# Substitutions in a nanobody modelled against a TIGR02450 family Trp-rich protein

The target is a TIGR02450 family Trp-rich protein from Pseudomonadota.

Target sequence: MKIQGKQQKLIGSKWTAGSPRNKEKHFELIDTRKADTNRSIIHTLRSVMSGITYHVTHSELQDTKKWRRGWQ

Starting nanobody, numbered sequentially rather than by an antibody scheme: QVQLQESGGGTVQPGGSLKLSCSAAPEPLSSFLAVGWFRQAPGQEREFVAGIDTIGGGTYYADSVKGRFTISRDNAMNAVYLQMNSVKAEDTAVYYCAALESDSDIDEEEEYQYWGQGTQVTVSS

Structure prediction before any mutation:
Amino acid sequence: MKIQGKQQKLIGSKWTAGSPRNKEKHFELIDTRKADTNRSIIHTLRSVMSGITYHVTHSELQDTKKWRRGWQ
Amino acid sequence: QVQLQESGGGTVQPGGSLKLSCSAAPEPLSSFLAVGWFRQAPGQEREFVAGIDTIGGGTYYADSVKGRFTISRDNAMNAVYLQMNSVKAEDTAVYYCAALESDSDIDEEEEYQYWGQGTQVTVSS
């Protein structure tokens, strides 16, 4: 039986939009999956304010001008 | 197709330091969601050691190595490193680099699709 360490997950991580739209600044990562069609990674972010979800590509989420880790 | 390669393994005295490296080809490490280090000692199950994501550089550690090991990523060198400090006999194992494509559980080995062949670390007095 494996002695279990803490589960550590990207789901639930917090994000801040670099240039907020519709006054939506703070987001939570709720899903990450590889797209079937082009095999890229797609992230689903949910706005804290509105609950609306947005799909963000892996390269976009890596762009520090567009997204920053944490609520800032 | 994707190949991961570890380097830097060897013998180190208790309390010493060692730095492991991992690289990927043909795809860069940044194209994956995360890179993880796992280890397996003889007669033991493989266990998570440390991980680093490629979206903001989040780092993740097993409790047994927290404060002693540091994972880092160098995008320009297309490499992930595991700096092992204050090593103990219990750190003796084969260390594996692995890449996570899309799942979010950084410490779950069954979610990692690509694995290196491993590099031996031996802590010997």

All structures and binding effects described here were computed, and none was measured.

1. L33D+G56W ranked far lower than the starting design, which remained the template, meaning the best design so far. In CDR1, L33 had rested against target L10 and T32, while G56 in CDR2 had only grazed target W15 and R69. The mutant could not be placed reliably. A charge in a hydrophobic contact or an indole in a tight spot could each have been responsible.

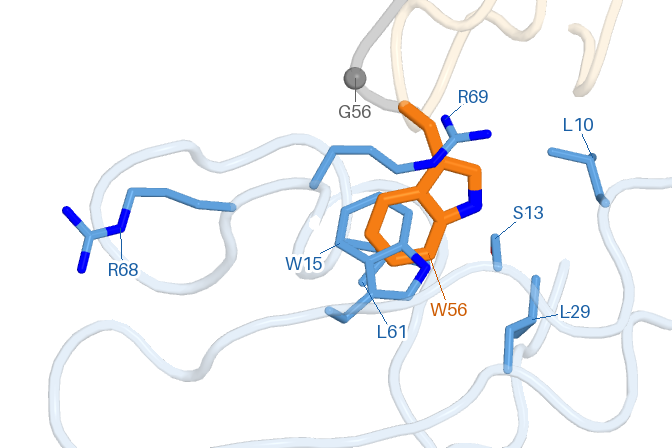
G56W laid onto the earlier pose near target W15 and R69, with the old residue gray, the new one orange and the target blue. Here and below, any dashes link polar atoms that lie close in one sampled model; some don't hold up in repeat predictions, and the text doesn't count them.

2. I55H+I106H was predicted to bind worse and was dropped. I55 in CDR2 had lain among target L10, W15, H43 and L61, and I106 in CDR3 against target Q8 and L10. No dependable pose emerged. Polar imidazoles probably replaced these aliphatic contacts poorly, though the two substitutions were not tested separately.

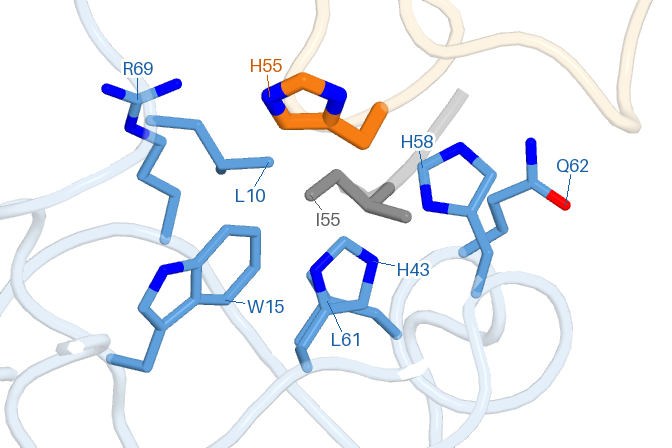
I55H with target L10, W15, H43 and L61.

3. S31D left the ranking about level, and the template stayed. This CDR1 serine had only brushed target I41 and H58. The aspartate also came near target R39 but formed no salt bridge, and the neighboring F32 gained a contact with that arginine to little apparent effect.

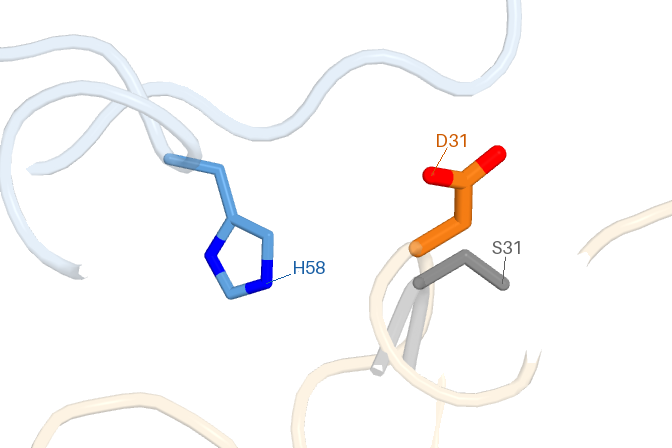
S31D beside target H58.

4. With F32Q+S104L, the modelled interaction got much weaker, and the pair was discarded. The backbone of F32 had hydrogen-bonded to target H58. S104 in CDR3 had paired backbone to backbone with target L10 and touched I11. Leucine may have crowded that close approach, but the mutant's pose was uncertain and the glutamine could also have contributed.

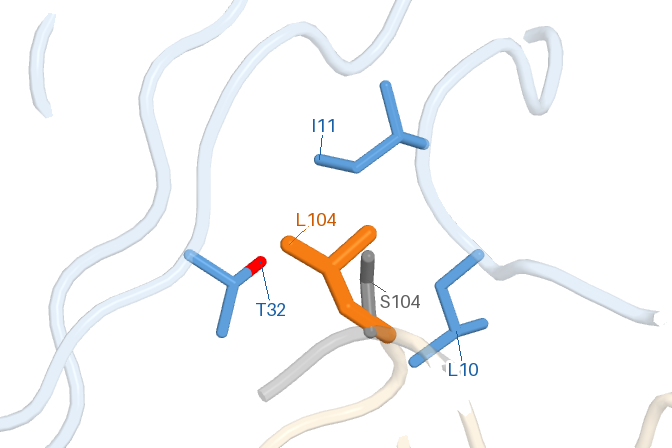
S104L laid onto the earlier pose, with target L10, I11 and T32.

5. E101D ranked far higher and became the template. Both acids at this CDR3 position formed a salt bridge with target K34, but with the shorter one the pose shifted. Binder L33 left target T32 for I41 and H58, and binder I55 also reached H58, while binder D53 lost its contact with target L10 and its salt bridge to R69. Holding the lysine on a shorter tether presumably allowed a better overall seating.

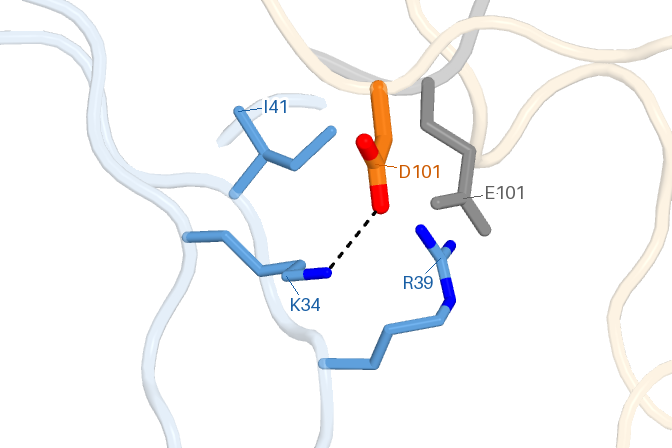
E101D with target K34, R39 and I41.

6. G58R+D107M was far inferior by the score and was not kept. The arginine gave CDR2 a hydrogen bond to target Q8 where glycine had made no lasting contact, but methionine gave up the hold of D107, in CDR3, on target I3. The pose moved, binder Y60 let go of target I3 and the Q8 backbone, and binder D105 lost its salt bridge to target K9. Both substitutions made the binder more positive, which probably suited this lysine-rich end of the target badly.

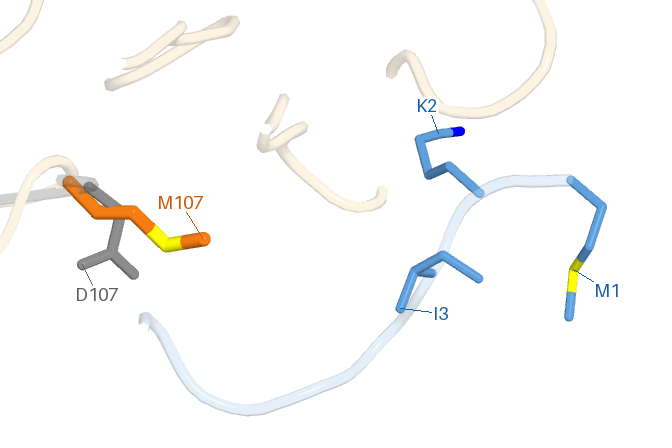
D107M beside target M1, K2 and I3.

7. S104G+D107M was predicted to impair binding severely, so the template stood. The backbone hydrogen bond that S104 now made to target Q7 disappeared, and M107 again failed to engage target I3. Binder D53 recovered its salt bridge to target R69, but binder Y60 lost target I3 and Q8, and binder L33 lost target H58. Methionine was common to this mutant and the previous one, making it the likelier cause, although it was never tested alone.

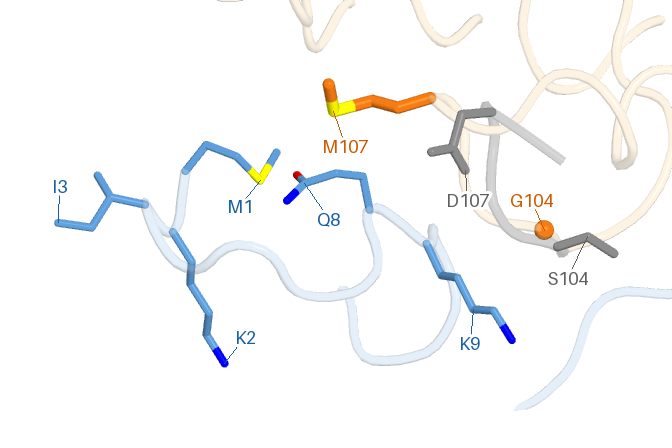
D107M and S104G with target M1, K2, I3, Q8 and K9.

8. S104Y ranked far lower and was set aside. Serine had brought its backbone close enough to bond with target Q7, whereas the tyrosine mutant found no convincing pose. This single substitution suggested that the loop had little room for a large ring here.

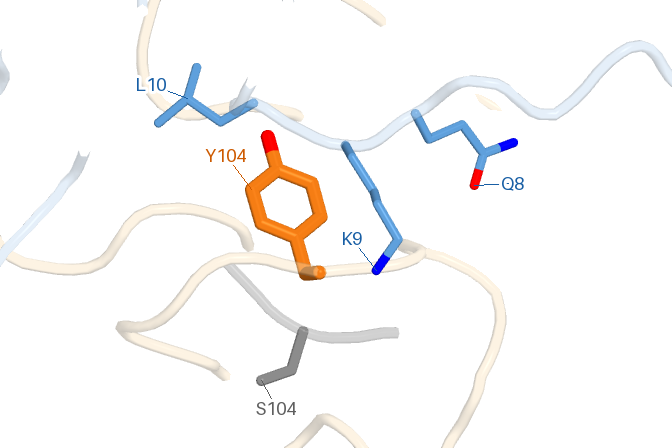
S104Y near target Q8, K9 and L10.

9. I55L+S104G was predicted to bind better, and both substitutions were carried forward. Leucine kept the isoleucine's contacts with target L10, W15, H58 and L61, added Q62, and made a backbone hydrogen bond to R69. This time glycine preserved the bond to target Q7. Binder D53 regained its salt bridge with target R69, while binder L33 slipped off target H58. Branching farther from the backbone may have fitted the hydrophobic patch better, but this pair alone could not assign the credit.

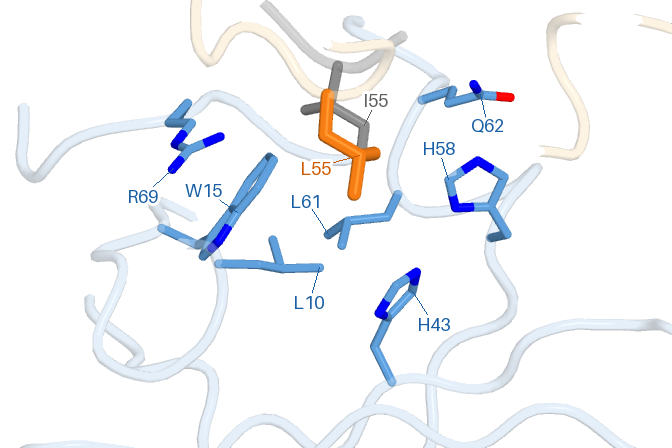
I55L among target L10, W15, H58, L61, Q62 and R69.

10. T54I strengthened the modelled interaction and gave the next template. This CDR2 threonine had hydrogen-bonded to target H58 and, through its backbone, to Q62. Isoleucine only skimmed both residues. The contacts did not explain the gain, although those hydrogen bonds were evidently dispensable.

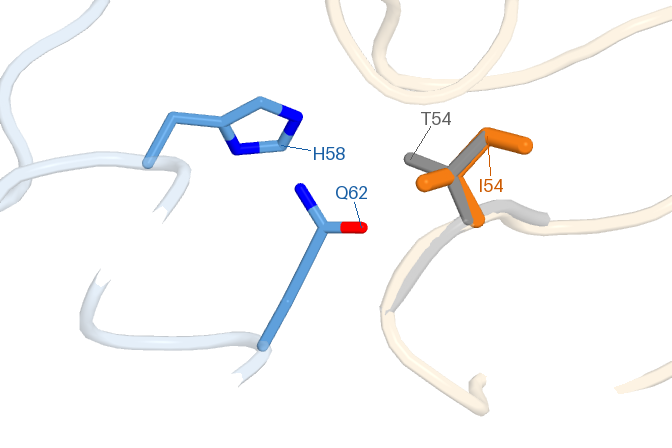
T54I beside target H58 and Q62.

11. D103N was predicted to bind far worse and was rejected. In CDR3, the aspartate had lain along target K9, L10 and I11, hydrogen-bonding to the backbone of the last two. Asparagine retained only the I11 contact. Binder G104 lost its bond to target Q7, and binder Y60 exchanged target I3 and Q8 for K6. A carboxylate can accept hydrogen bonds from consecutive backbone NH groups through both oxygens, and the amide probably could not reproduce that anchor.

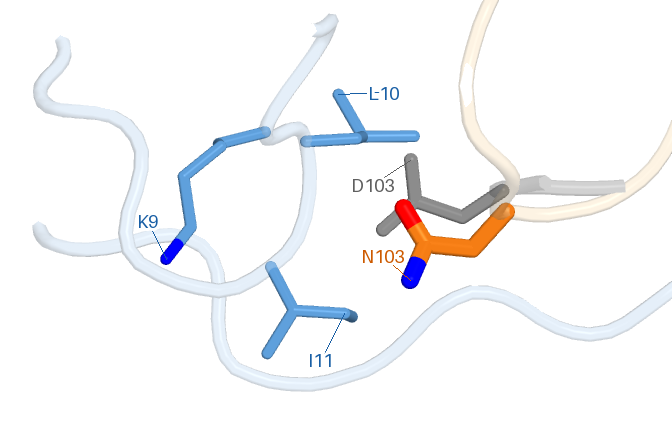
D103N along target K9, L10 and I11.

12. For D101F+D107W the ranking fell steeply, leaving the template unchanged. By now D101 formed salt bridges with both target K34 and R39, and D107 lay against target K2 and I3, bonding to the I3 backbone. No trustworthy pose was obtained. Losing two acids beside basic residues and adding bulky rings were both plausible causes, and the positions' shares could not be separated.

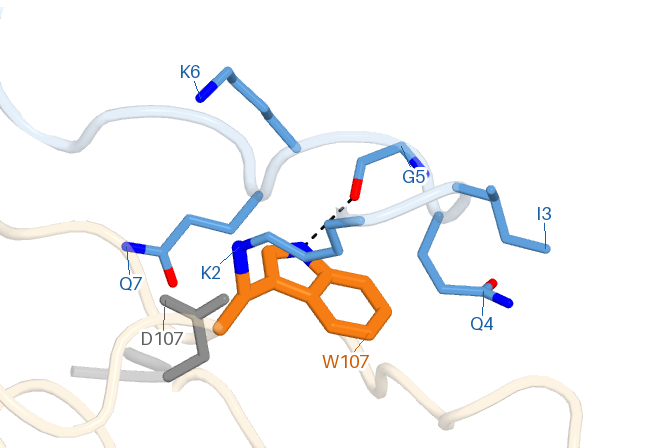
D107W beside target residues K2 through Q7.

13. D53N was inferior by the score and went no further. The CDR2 aspartate's salt bridge to target R69 gave way to glancing contacts with Q8 and R69. Farther off, binder E27 and Y114 lost their salt bridge and packing, respectively, with target R39, and binder E108 lost its salt bridge to target K2. New contacts from binder I54 to target Q62 and binder D103 to target K9 apparently did not make up for the missing charge.

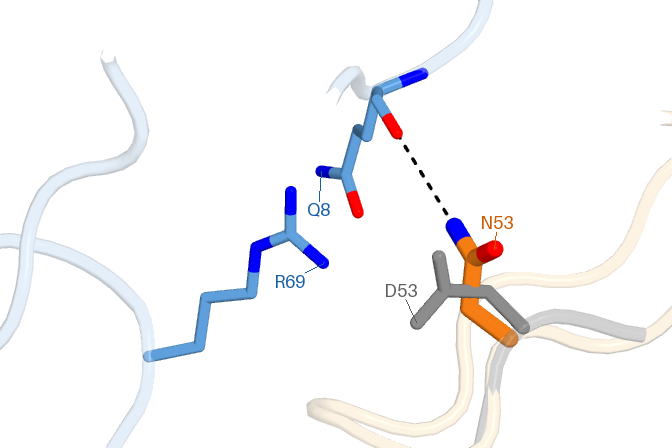
D53N with target Q8 and R69.

14. S30Q+F32W ranked much lower and was abandoned. Both CDR1 residues had bonded to target H58 through their backbones, with S30 also reaching target Q62 and the F32 ring lying against target R39. The mutant had no well-defined placement. Either larger side chain might have pushed the loop away from the target helix.

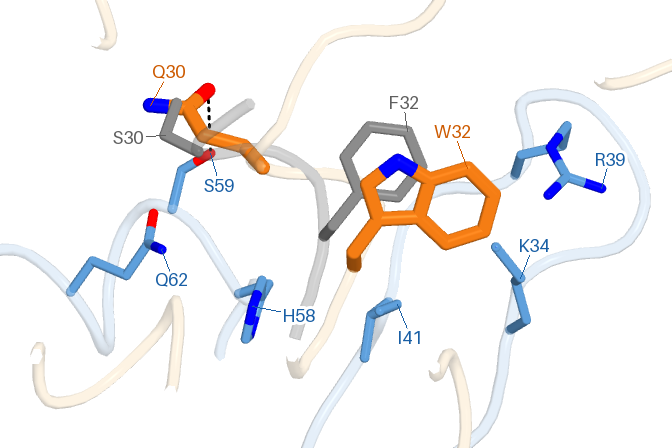
S30Q and F32W near target R39, I41, H58 and Q62.

15. I54V+Q113D was predicted to impair binding greatly and was not adopted. Valine actually made firmer contact with target Q62 than isoleucine had. In CDR3, however, the hydrogen bond from Q113 to target K34 was lost, and the shorter aspartate found no steady partner despite its complementary charge. Binder D107 also lost its bond to the target I3 backbone, and binder E108 its salt bridge to target K2. These losses pointed toward Q113D without isolating it.

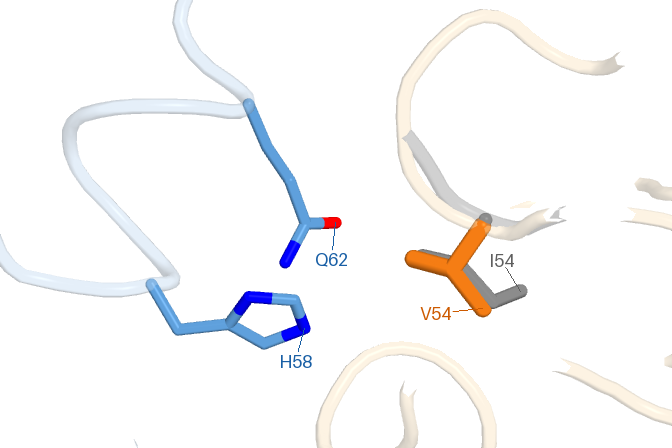
I54V beside target H58 and Q62.

16. G104A made no appreciable difference to the score, so glycine stayed. Alanine kept the backbone hydrogen bond to target Q7, and only the contact between binder D103 and target K9 was lost. A methyl group seemed to fit where tyrosine had not.

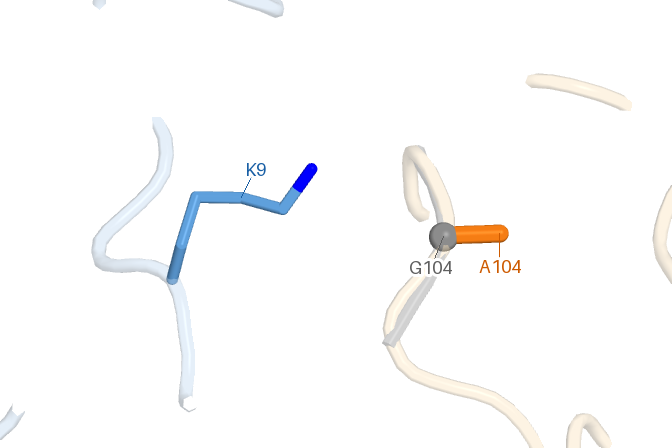
G104A near target K9.

17. The reversion L55I made the modelled interaction far weaker, and leucine was retained. Isoleucine still touched target L10, W15, H58, L61 and Q62, but the backbone hydrogen bond to R69 vanished, as did the salt bridge from binder E108 to target K2. This isolated a preference for leucine in the current template, perhaps because a β-branched side chain held the backbone less favorably.

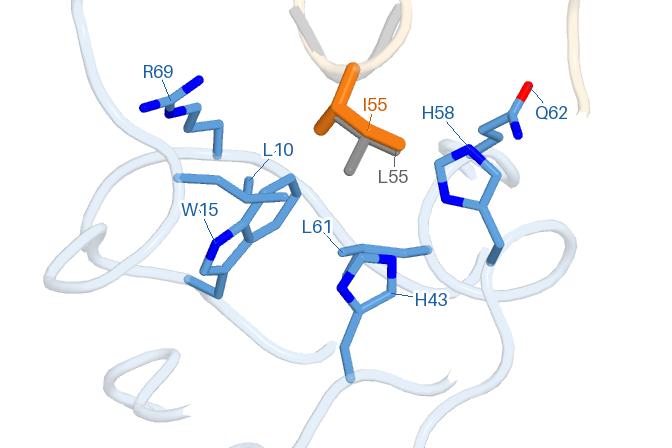
L55I among target L10, W15, H58, L61, Q62 and R69.

18. I106G was predicted to bind much worse and was left out. Isoleucine had both lain against target Q7 and bonded to it through the backbone, whereas glycine merely grazed target K6. Binder Y60 moved from target Q7 to K6, binder D53 lost its salt bridge to target R69, and binder S31 its backbone bond to target R39. Binder I54 gained contact with target Q62. Removing the side chain probably cost both packing and loop rigidity.

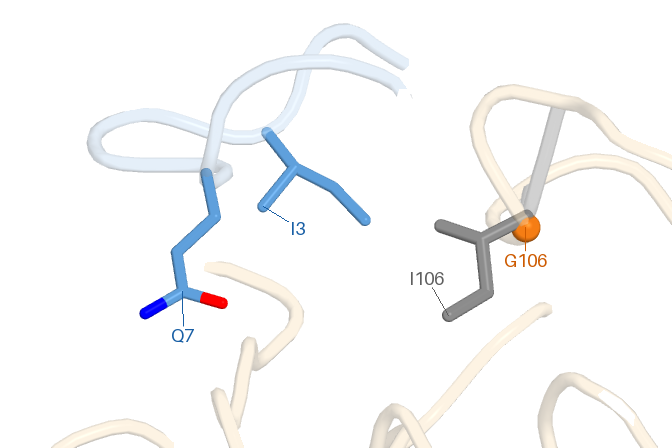
I106G near target I3 and Q7.

The best design overall was the template established by mutant 10, carrying T54I+I55L+E101D+S104G. It ranked far higher than the start, and its interface was predicted with confidence.

Final nanobody: QVQLQESGGGTVQPGGSLKLSCSAAPEPLSSFLAVGWFRQAPGQEREFVAGIDILGGGTYYADSVKGRFTISRDNAMNAVYLQMNSVKAEDTAVYYCAALDSDGDIDEEEEYQYWGQGTQVTVSS

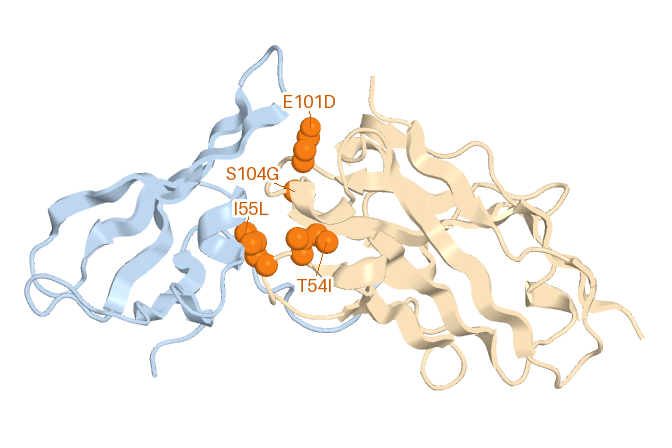
The final complex, with the target pale blue, the binder pale orange and the side chains that differ from the start as orange spheres.

Against this target, the predictions favored an acidic CDR3 laid along the basic N-terminal segment. Binder D103 anchored the target backbone at L10 and I11, while binder D105, D107 and E108 engaged target K9, I3 and K2, respectively. Binder position 104 did best with a small residue, and I106 needed its side chain against target Q7, which binder Y60 also contacted. Aspartate was preferred to glutamate at binder position 101, facing target K34 and R39, and to asparagine at 53, facing target R69.

The hydrophobic patch around target L10, W15 and L61 favored leucine at binder position 55, with isoleucine preferred to threonine at 54. In CDR1, L33 covered target L10 and I41, and the backbones of S30 and F32 held target H58. The predictions argued against neutralizing D53 or D103, placing a large ring at 104, or returning to isoleucine at 55. Less certainly, since the evidence came from paired substitutions, they also disfavored replacing D107 or Q113 and enlarging S30 or F32.